# Interface mutations in an antibody Fv directed at a PUA domain

A loop phenylalanine, joined by phenylalanines from nearby helices, gave this site its aromatic character, with charged and amide side chains around it. The target was the PUA domain of tRNA-guanine(15) transglycosylase from *Methanocaldococcus jannaschii*.

Target sequence: KYRVVVNKEAEEFAREGRNVFAKFVIDCDEELRPYEEVLVVNEDDELLAYGTTILNGIELREFNYGLAVKVRGGLK

Starting Fv: VH: QVQLVQSGAEVKKPGASVKVSCKAFGYTDDEHFIHWVRQAPGQGLEWVGWIFFGIGSTNYAQKFQGRVTMTRDTSISTAYMELSRLRSDDTAVYYCAREDEEGGYFAIWGQGTMVTVSS VL: DIQMTQSPSSVSASVGDRVTIACRASESNVKGLNWYQQRPGKAPQLLIYAVSPLQSGVPSRFSGSGSGTDFTLTINSLQPEDFATYYCQQPGKYGTTFGGGTKLEIK

Here is the predicted structure of the unmutated complex.
Amino acid sequence: KYRVVVNKEAEEFAREGRNVFAKFVIDCDEELRPYEEVLVVNEDDELLAYGTTILNGIELREFNYGLAVKVRGGLK
Amino acid sequence: QVQLVQSGAEVKKPGASVKVSCKAFGYTDDEHFIHWVRQAPGQGLEWVGWIFFGIGSTNYAQKFQGRVTMTRDTSISTAYMELSRLRSDDTAVYYCAREDEEGGYFAIWGQGTMVTVSS
Amino acid sequence: DIQMTQSPSSVSASVGDRVTIACRASESNVKGLNWYQQRPGKAPQLLIYAVSPLQSGVPSRFSGSGSGTDFTLTINSLQPEDFATYYCQQPGKYGTTFGGGTKLEIK
């Protein structure tokens, strides 16, 4: 399953089931397209949340602002 | 429907600090960025920084690093910008603005707070 | 990180005129360029986001266009309330950049 990697500042926010904003994304699978199912992980590949992308993989990695992943659930 | 209301005008001496508030009214959540933008008299818009309301994470323009602190109080839906070691060229109107969910632009602005720094 | 060069810095025009304001970004593939109007003593107001869509309530005489590094704001049939200063703005990854502004004055 495709992944979006967030920085440390966003970890707890994601675990609480809150949306992931592009400013906090540090990496992702390049093949991602908008509105695809995605896992939200930290840099250690620990699962934090799951949801649906808003941006494509290039946007998530290079230019990003606004909402990146609409989270459906956090994993505590 | 969200409205941002800022604290009133301030007159300060060089070397002092100022703290401007920006209170959100209407339906709002904490998943948004508040930006601070200032405008010296007769000049253009200058970005100061942002705070993400949900976590309190901040990012400041390099010019203001070490002099600006942005905070928020989620219980009263209020963001703050404090600028220290004021000097005369800090005289400006300071605006808060909410970054839209789709990102990158500001549809909602506060009314501005005039900060005057003079001897 | 992106620098915005806005031209002209001022323009004089009459009611009914067509006015074009340019904004050039320092890097290509610029996305999300936005335009604001600021009347004297007021906060800026969003006119156009993401190059061309009009913000709700903005009259159709305003239009935005452009691609790459070159963008324009056009005002057709200028009205008295349009005399103001106009700013372009581009979001970056960790911050944002405004153009230097264009003051539109009555001739």

All structures and binding outcomes described here came from computation, not experiment. Numbering is sequential along each chain; binder residues are labelled VH or VL, and unlabelled residues are the target's.

Initially, CDR-H1 and CDR-H2 covered Phe13, Phe21 and Phe24. VH Asp30 and VH Glu31 formed salt bridges with Arg18, VH Glu99 paired with Lys23, and CDR-L3 lay against Asn64 and Tyr65. Each mutant was built from, and compared with, the best design so far, termed the template.

## 1. VL K93Y and VL Y94S

In CDR-L3, VL Lys93 rested against Asn64, while VL Tyr94 had no stable target contact. The pair of mutations was predicted to be beneficial and entered the template. VL Tyr93 made a backbone hydrogen bond to Asn64, which VL Ser94 grazed. The loop may have settled better against this asparagine, but neither mutation could be credited alone.

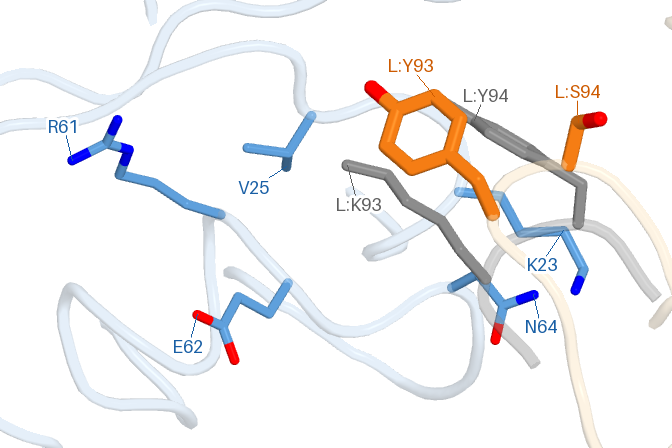
VL K93Y and VL Y94S, with old side chains gray, new ones orange and target residues, including Glu62 and Asn64, blue. Each close-up shows one of several predicted models, with close polar atoms joined by dashes; the discussion ignores those that don't recur across predictions.

## 2. VH E31D and VL P91N

VH Glu31, in CDR-H1, lay against Phe13 and Phe21, paired with Arg18 and hydrogen-bonded to Asn19; VL Pro91, in CDR-L3, contacted Tyr65. Predicted affinity fell sharply. VH Asp31 kept only the salt bridge, and VL Asn91 hydrogen-bonded to Lys23 and Asn64 in a shifted pose. The new polar bonds apparently did not repay the lost contacts.

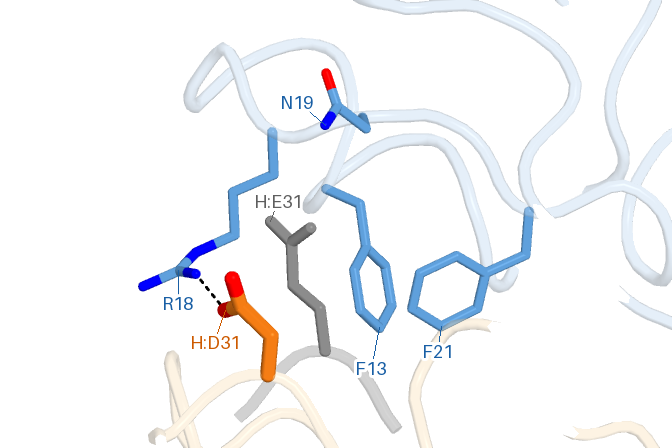
VH E31D beside Phe13, Arg18, Asn19 and Phe21.

## 3. VL P91N

Only VL Pro91, the partner of Tyr65, was replaced. The mutant came out behind in the prediction. VL Asn91 merely brushed Lys23 and Asn64, and the Fv shifted, bringing CDR-H2 onto Glu9 and Glu12 while VH Glu31 lost its Asn19 bond and Phe21 packing. Proline's rigid, nonpolar ring suits an aromatic neighbour and probably helped set the pose.

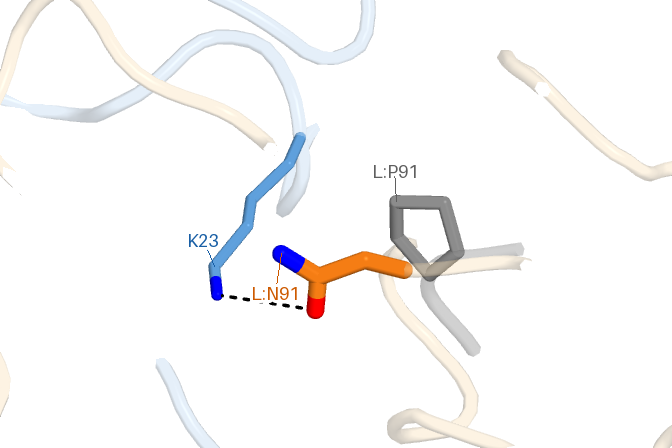
VL P91N near Lys23, with the old binder overlaid on the new pose.

## 4. VH G54F and VH S57W

Aromatic residues replaced VH Gly54, which skimmed Phe13, and VH Ser57, which contacted Phe24, both in CDR-H2. The calculation strongly disfavored the combination. VH Phe54 reached Phe13 and Arg18, and VH Trp57 spread across Asn7, Glu9, Lys23 and Phe24. However, VH Asp30 lost its salt bridge and VH Glu31 its Asn19 bond, suggesting that the added bulk disturbed CDR-H1.

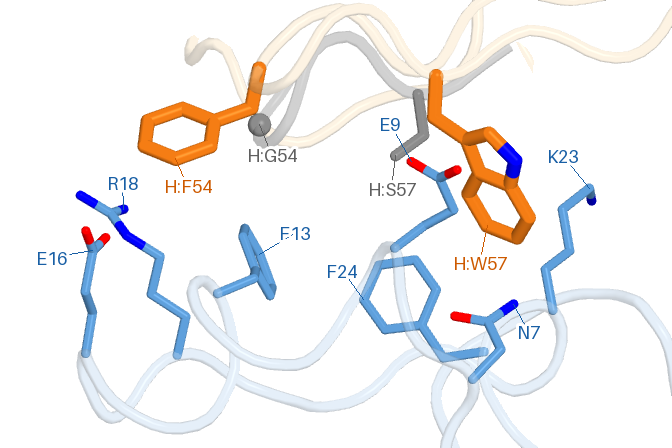
VH G54F and VH S57W with target residues including Glu9, Phe13, Arg18 and Phe24.

## 5. VH E31D

VH Glu31, which engaged Phe13, Arg18, Asn19 and Phe21, was shortened by one methylene group. This was predicted to be highly deleterious. VH Asp31 still paired with Arg18 and touched Phe21, but the Phe13 packing and Asn19 bond disappeared, as did the VH Asp30 salt bridge. Since charge was conserved, glutamate's reach was the likely difference.

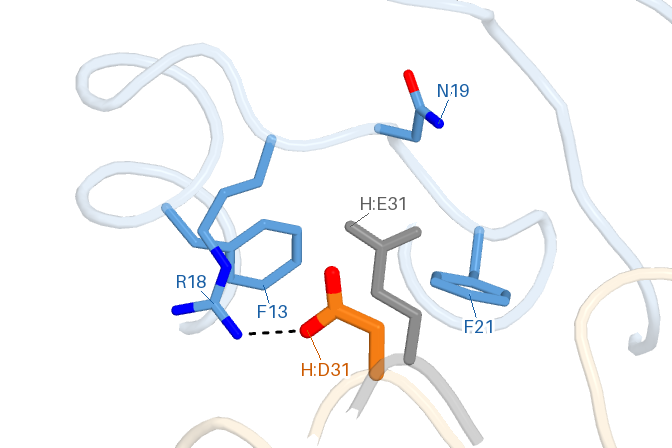
The single mutation VH E31D among Phe13, Arg18, Asn19 and Phe21.

## 6. VH D30T and VL P91N

These mutations replaced VH Asp30, the CDR-H1 partner of Arg18, and VL Pro91, which lay on Tyr65. The mutant came out far behind in the prediction. VH Thr30 had no lasting target contact, VL Asn91 made a backbone hydrogen bond to Asn64, and the pose moved. Separate parts of the interface were probably loosened at once.

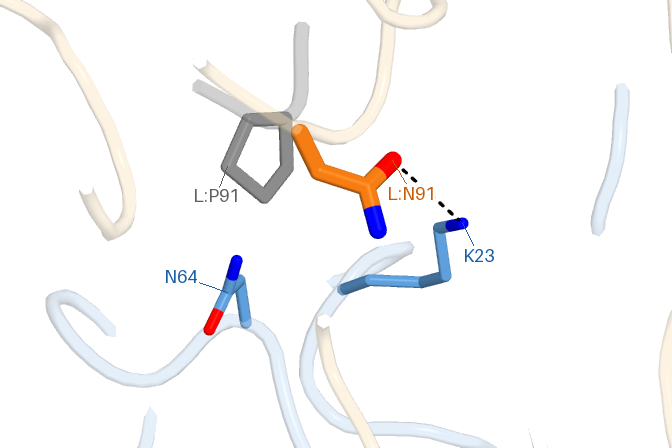
VL P91N near Lys23 and Asn64, with the old binder superposed on the new pose.

## 7. VL G92L and VL Y93F

VL Gly92 and VL Tyr93 each made a backbone hydrogen bond to Asn64. Replacing them was predicted to be very harmful. Those bonds survived, although VH Glu31 lost its Asn19 bond and VH Ser57 left Phe24. The local contacts did not explain the penalty; losing glycine's conformational freedom was one possible cause.

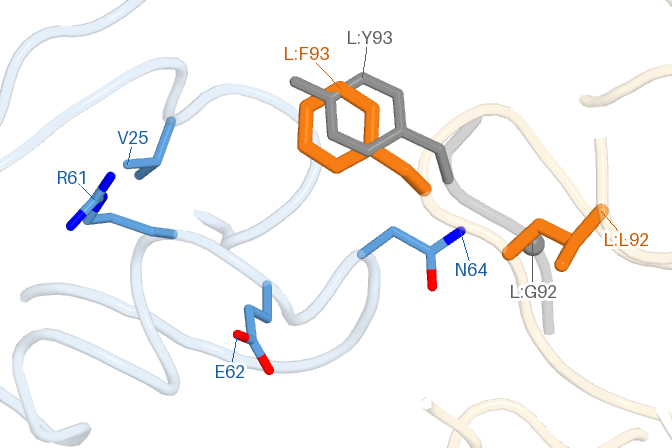
VL G92L and VL Y93F with Val25, Arg61, Glu62 and Asn64.

## 8. VH D30T

VH Asp30, salt-bridged to Arg18, was changed on its own. Predicted affinity fell. VH Thr30 scarcely reached Arg18, and losses elsewhere included the VH Glu31 bond to Asn19 and the VH Phe52 contact with Phe13. A neutral hydroxyl cannot supply an ion pair, and this one may also have steadied neighbouring contacts.

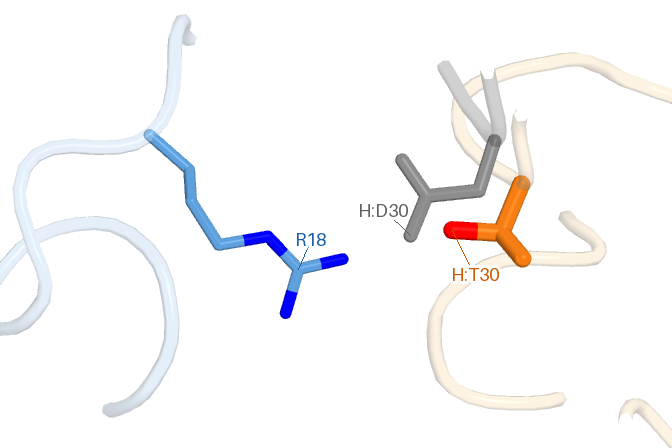
VH D30T next to Arg18.

## 9. VH E101H and VL G95R

VH Glu101, in CDR-H3, shared a main-chain hydrogen bond with Gly66, and VL Gly95, in CDR-L3, made a backbone bond to Asn64. The mutant was heavily disfavored by the calculation. VH His101 preserved its bond, whereas VL Arg95 only grazed Asn64 and VL Gly92 lost its bond to that residue. Distortion of CDR-L3 was plausible, but could not be separated from removal of the CDR-H3 charge.

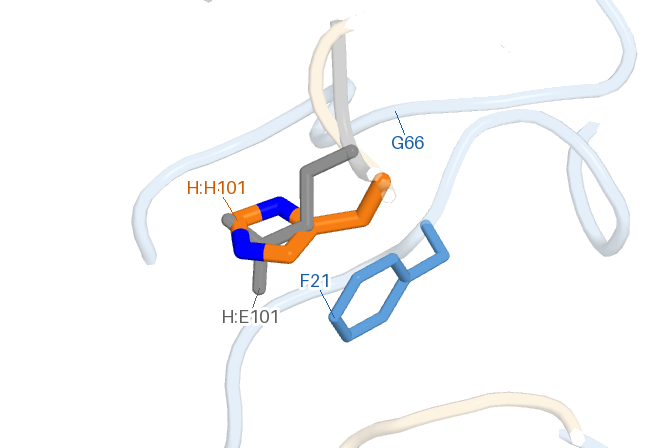
VH E101H with Phe21 and Gly66.

## 10. VH E102T

Threonine replaced VH Glu102, a CDR-H3 residue in marginal contact with Tyr65. The mutation was predicted to be neutral and was not kept. VH Thr102 only skimmed Tyr65 and Gly66, and VL Lys31 lost its hydrogen bond to the Glu62 backbone. Neither glutamate nor threonine appeared to contribute much here.

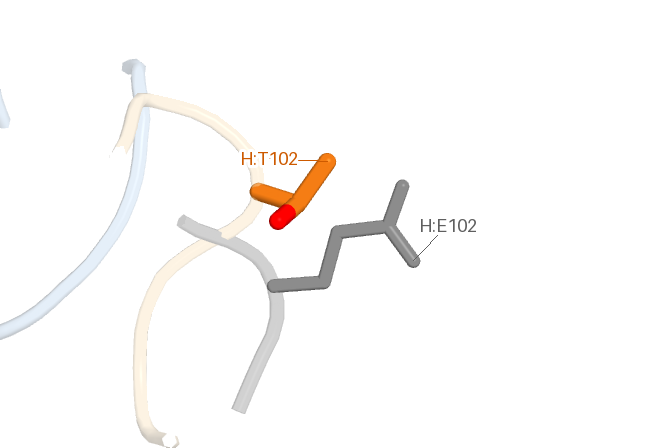
VH E102T, with no target residue close enough to be drawn.

## 11. VH G103R

VH Gly103, also in CDR-H3, lightly touched Tyr65. Arginine here was predicted to be deleterious. It made no closer contact with Tyr65, and the bond between VH Glu31 and Asn19 was lost. The larger residue may have altered the loop without finding a partner, though the contacts gave no direct explanation.

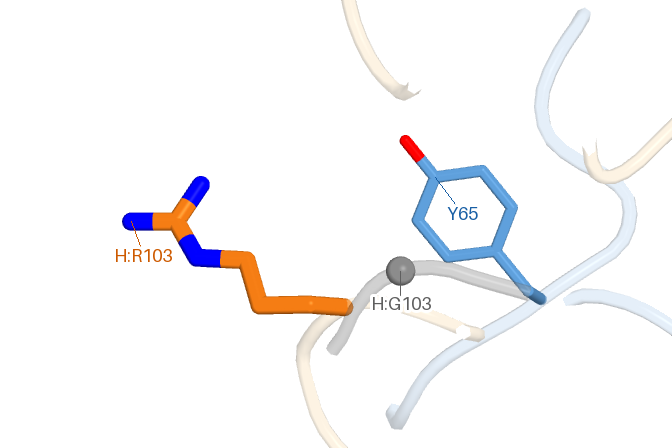
VH G103R beside Tyr65.

## 12. VH I55T and VL G92P

VH Ile55, in CDR-H2, sat against Phe13 and Phe24, while the VL Gly92 backbone bonded to Asn64. The calculation disfavored this mutant. VH Thr55 retained Phe13 but not Phe24, and VL Pro92 brushed Asn64 and Tyr65 without the hydrogen bond. Reduced nonpolar surface, proline's constrained backbone, or both could have been responsible.

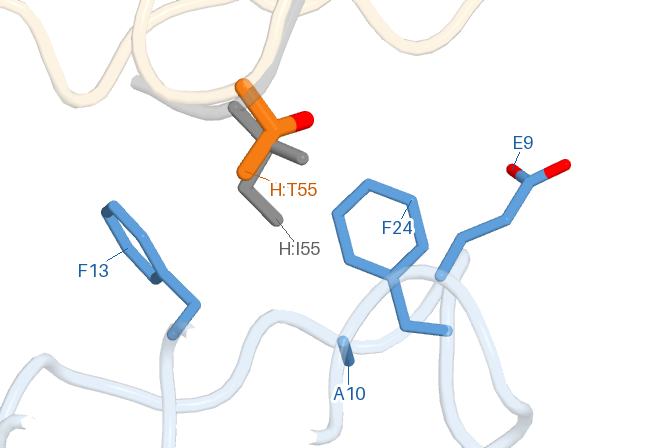
VH I55T with Glu9, Ala10, Phe13 and Phe24.

## 13. VH F33S

VH Phe33, in CDR-H1, contacted Phe21, Lys23 and Phe24. Its replacement was predicted to be harmless but no improvement, so the template stood. VH Ser33 hardly reached Lys23, while VH Phe52 gained contact with Lys23 and VH Glu101 with Phe21. These residues may have compensated for the missing ring, despite some losses elsewhere.

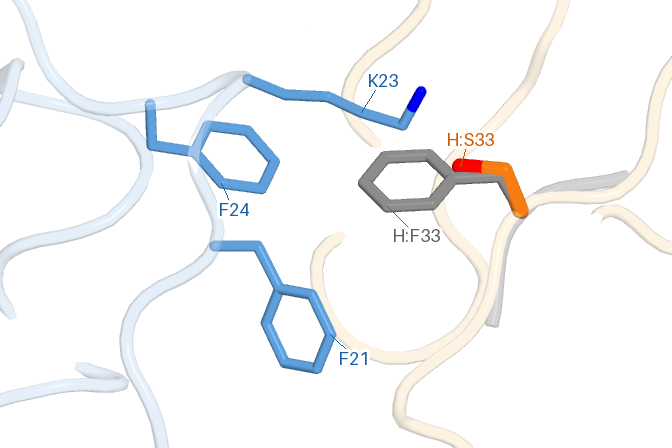
VH F33S facing Phe21, Lys23 and Phe24.

## 14. VH E102Y

Tyrosine replaced VH Glu102, which only grazed Tyr65. Predicted affinity rose, and the mutant became the template. VH Tyr102 settled against Ile54 and Leu67; elsewhere, VH Ile55 gained Glu9 and VL Lys31 lost its Glu62 bond. The ring probably helped by covering a hydrophobic patch that neither glutamate nor threonine had engaged.

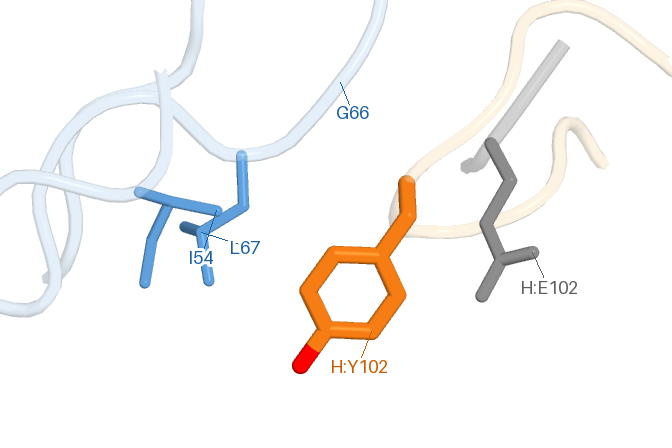
VH E102Y with Ile54, Gly66 and Leu67.

## 15. VL P91N

VL Pro91, still against Tyr65, was mutated in the template carrying VH Tyr102. Predicted affinity dropped steeply. VL Asn91 hydrogen-bonded to Lys23 and Asn64, but the pose shifted and VH Glu31 parted from Phe13 and Asn19. Every mutant containing VL P91N had moved, supporting a role for the proline in orienting the Fv.

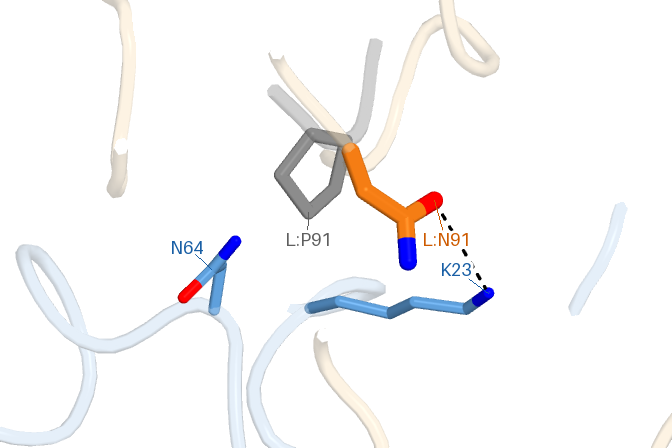
VL P91N beside Lys23 and Asn64, with the old binder laid over the new pose.

## 16. VH E31D and VL G92K

In this template VH Glu31 engaged Phe13, Arg18, Asn19 and Phe21, and VL Gly92 made its backbone bond to Asn64. The mutations were predicted to be severely deleterious. VH Asp31 retained only the Arg18 salt bridge, VL Lys92 had no stable contact, and VH Asp30 lost Arg18. The shorter acid may have sufficed, as in mutant 5, leaving the lysine's share uncertain.

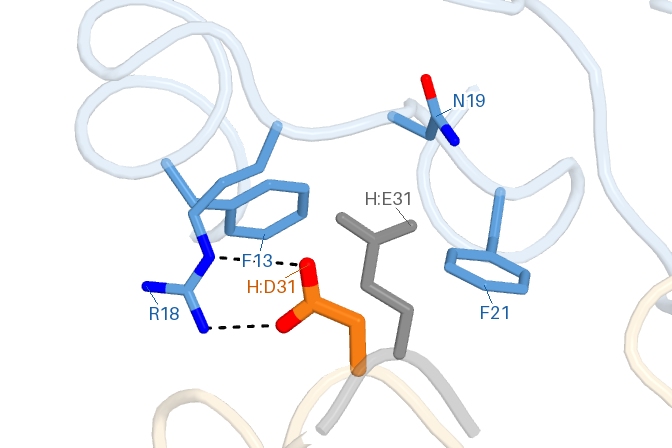
VH E31D alongside Phe13, Arg18, Asn19 and Phe21.

## 17. VH F53P and VL Y93K

VH Phe53, in CDR-H2, had no persistent target contact, and VL Tyr93 now only brushed Asn64. The mutant came out ahead in the prediction and became the template. VH Pro53 likewise stayed off the target, while the restored VL Lys93 made a backbone bond to Asn64 and VL Lys31 regained Glu62. Proline may have stiffened CDR-H2, or lysine improved the seating of the VL loops; their effects were not separated.

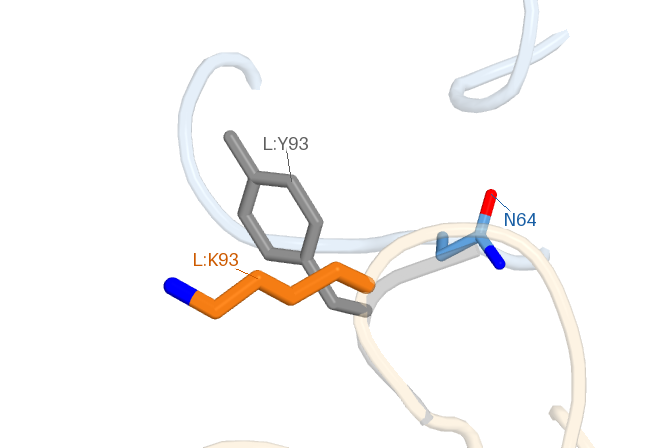
VL Y93K next to Asn64.

## 18. VH E31Y and VH Y102T

VH Glu31 contacted Phe13, Arg18, Asn19 and Phe21, and VH Tyr102 covered Ile54 and Leu67. The calculation strongly disfavored their replacement. VH Tyr31 kept the packing and bonded to the Asn19 backbone, but neither it nor VH Asp30 formed a salt bridge with Arg18. VH Thr102 merely skimmed Tyr65 and Gly66. Lost charge pairing and lost hydrophobic cover probably both contributed.

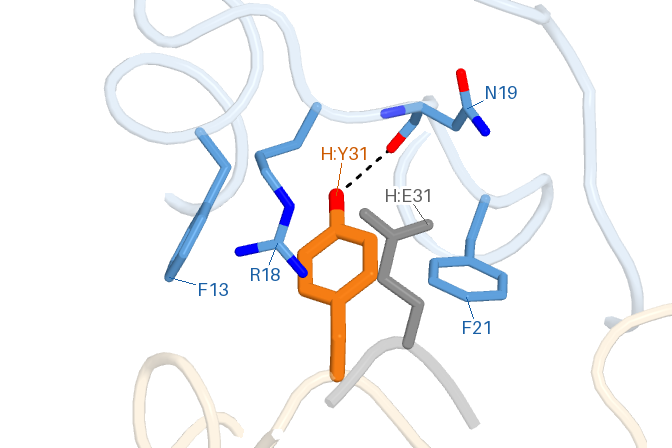
VH E31Y among Phe13, Arg18, Asn19 and Phe21.

## The final design and the target's preferences

Mutant 17 was the best design overall. It differed from the start by VH F53P, VH E102Y and VL Y94S, came out far ahead of it in the prediction, and had a confidently modelled interface.

Final Fv: VH: QVQLVQSGAEVKKPGASVKVSCKAFGYTDDEHFIHWVRQAPGQGLEWVGWIFPGIGSTNYAQKFQGRVTMTRDTSISTAYMELSRLRSDDTAVYYCAREDEYGGYFAIWGQGTMVTVSS VL: DIQMTQSPSSVSASVGDRVTIACRASESNVKGLNWYQQRPGKAPQLLIYAVSPLQSGVPSRFSGSGSGTDFTLTINSLQPEDFATYYCQQPGKSGTTFGGGTKLEIK

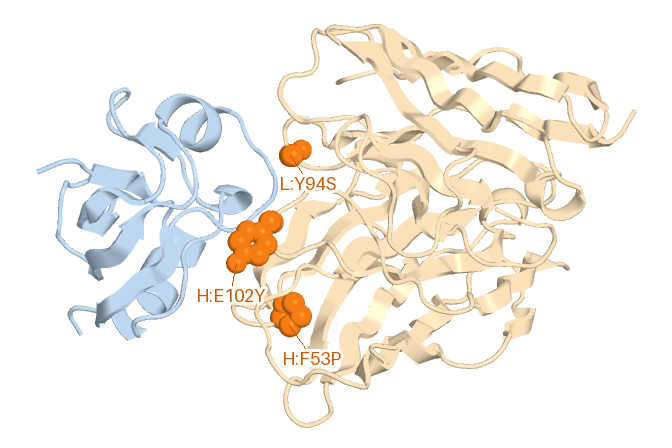
The final complex, with the target pale blue, the binder pale orange and side chains that differ from the start as orange spheres.

The predictions favored acidic residues facing Arg18: aspartate at VH 30 and, at VH 31, a glutamate long enough to reach Phe13 and Asn19 as well. They also favored an aromatic ring at VH 102 over Ile54 and Leu67, and proline at VL 91 against Tyr65. VH Trp50, VH Phe52 and VH Ile55 provided nonpolar cover for the target's phenylalanines, although the ring at VH 33 was dispensable. VH Glu99 paired with Lys23 but was never varied. Asn64 was held through the CDR-L3 backbone, with lysine, serine and glycine at VL 93 to 95.

The calculation disfavored shortening VH Glu31, threonine at VH 30, asparagine at VL 91 and arginine at VH 103. Large aromatics at VH 54 and 57, and replacement of the glycines at VL 92 and 95, also appeared best avoided, although these were tested only in double mutants. New contacts were generally not favored when they came with a shifted pose or a disrupted network around Arg18 and Asn19.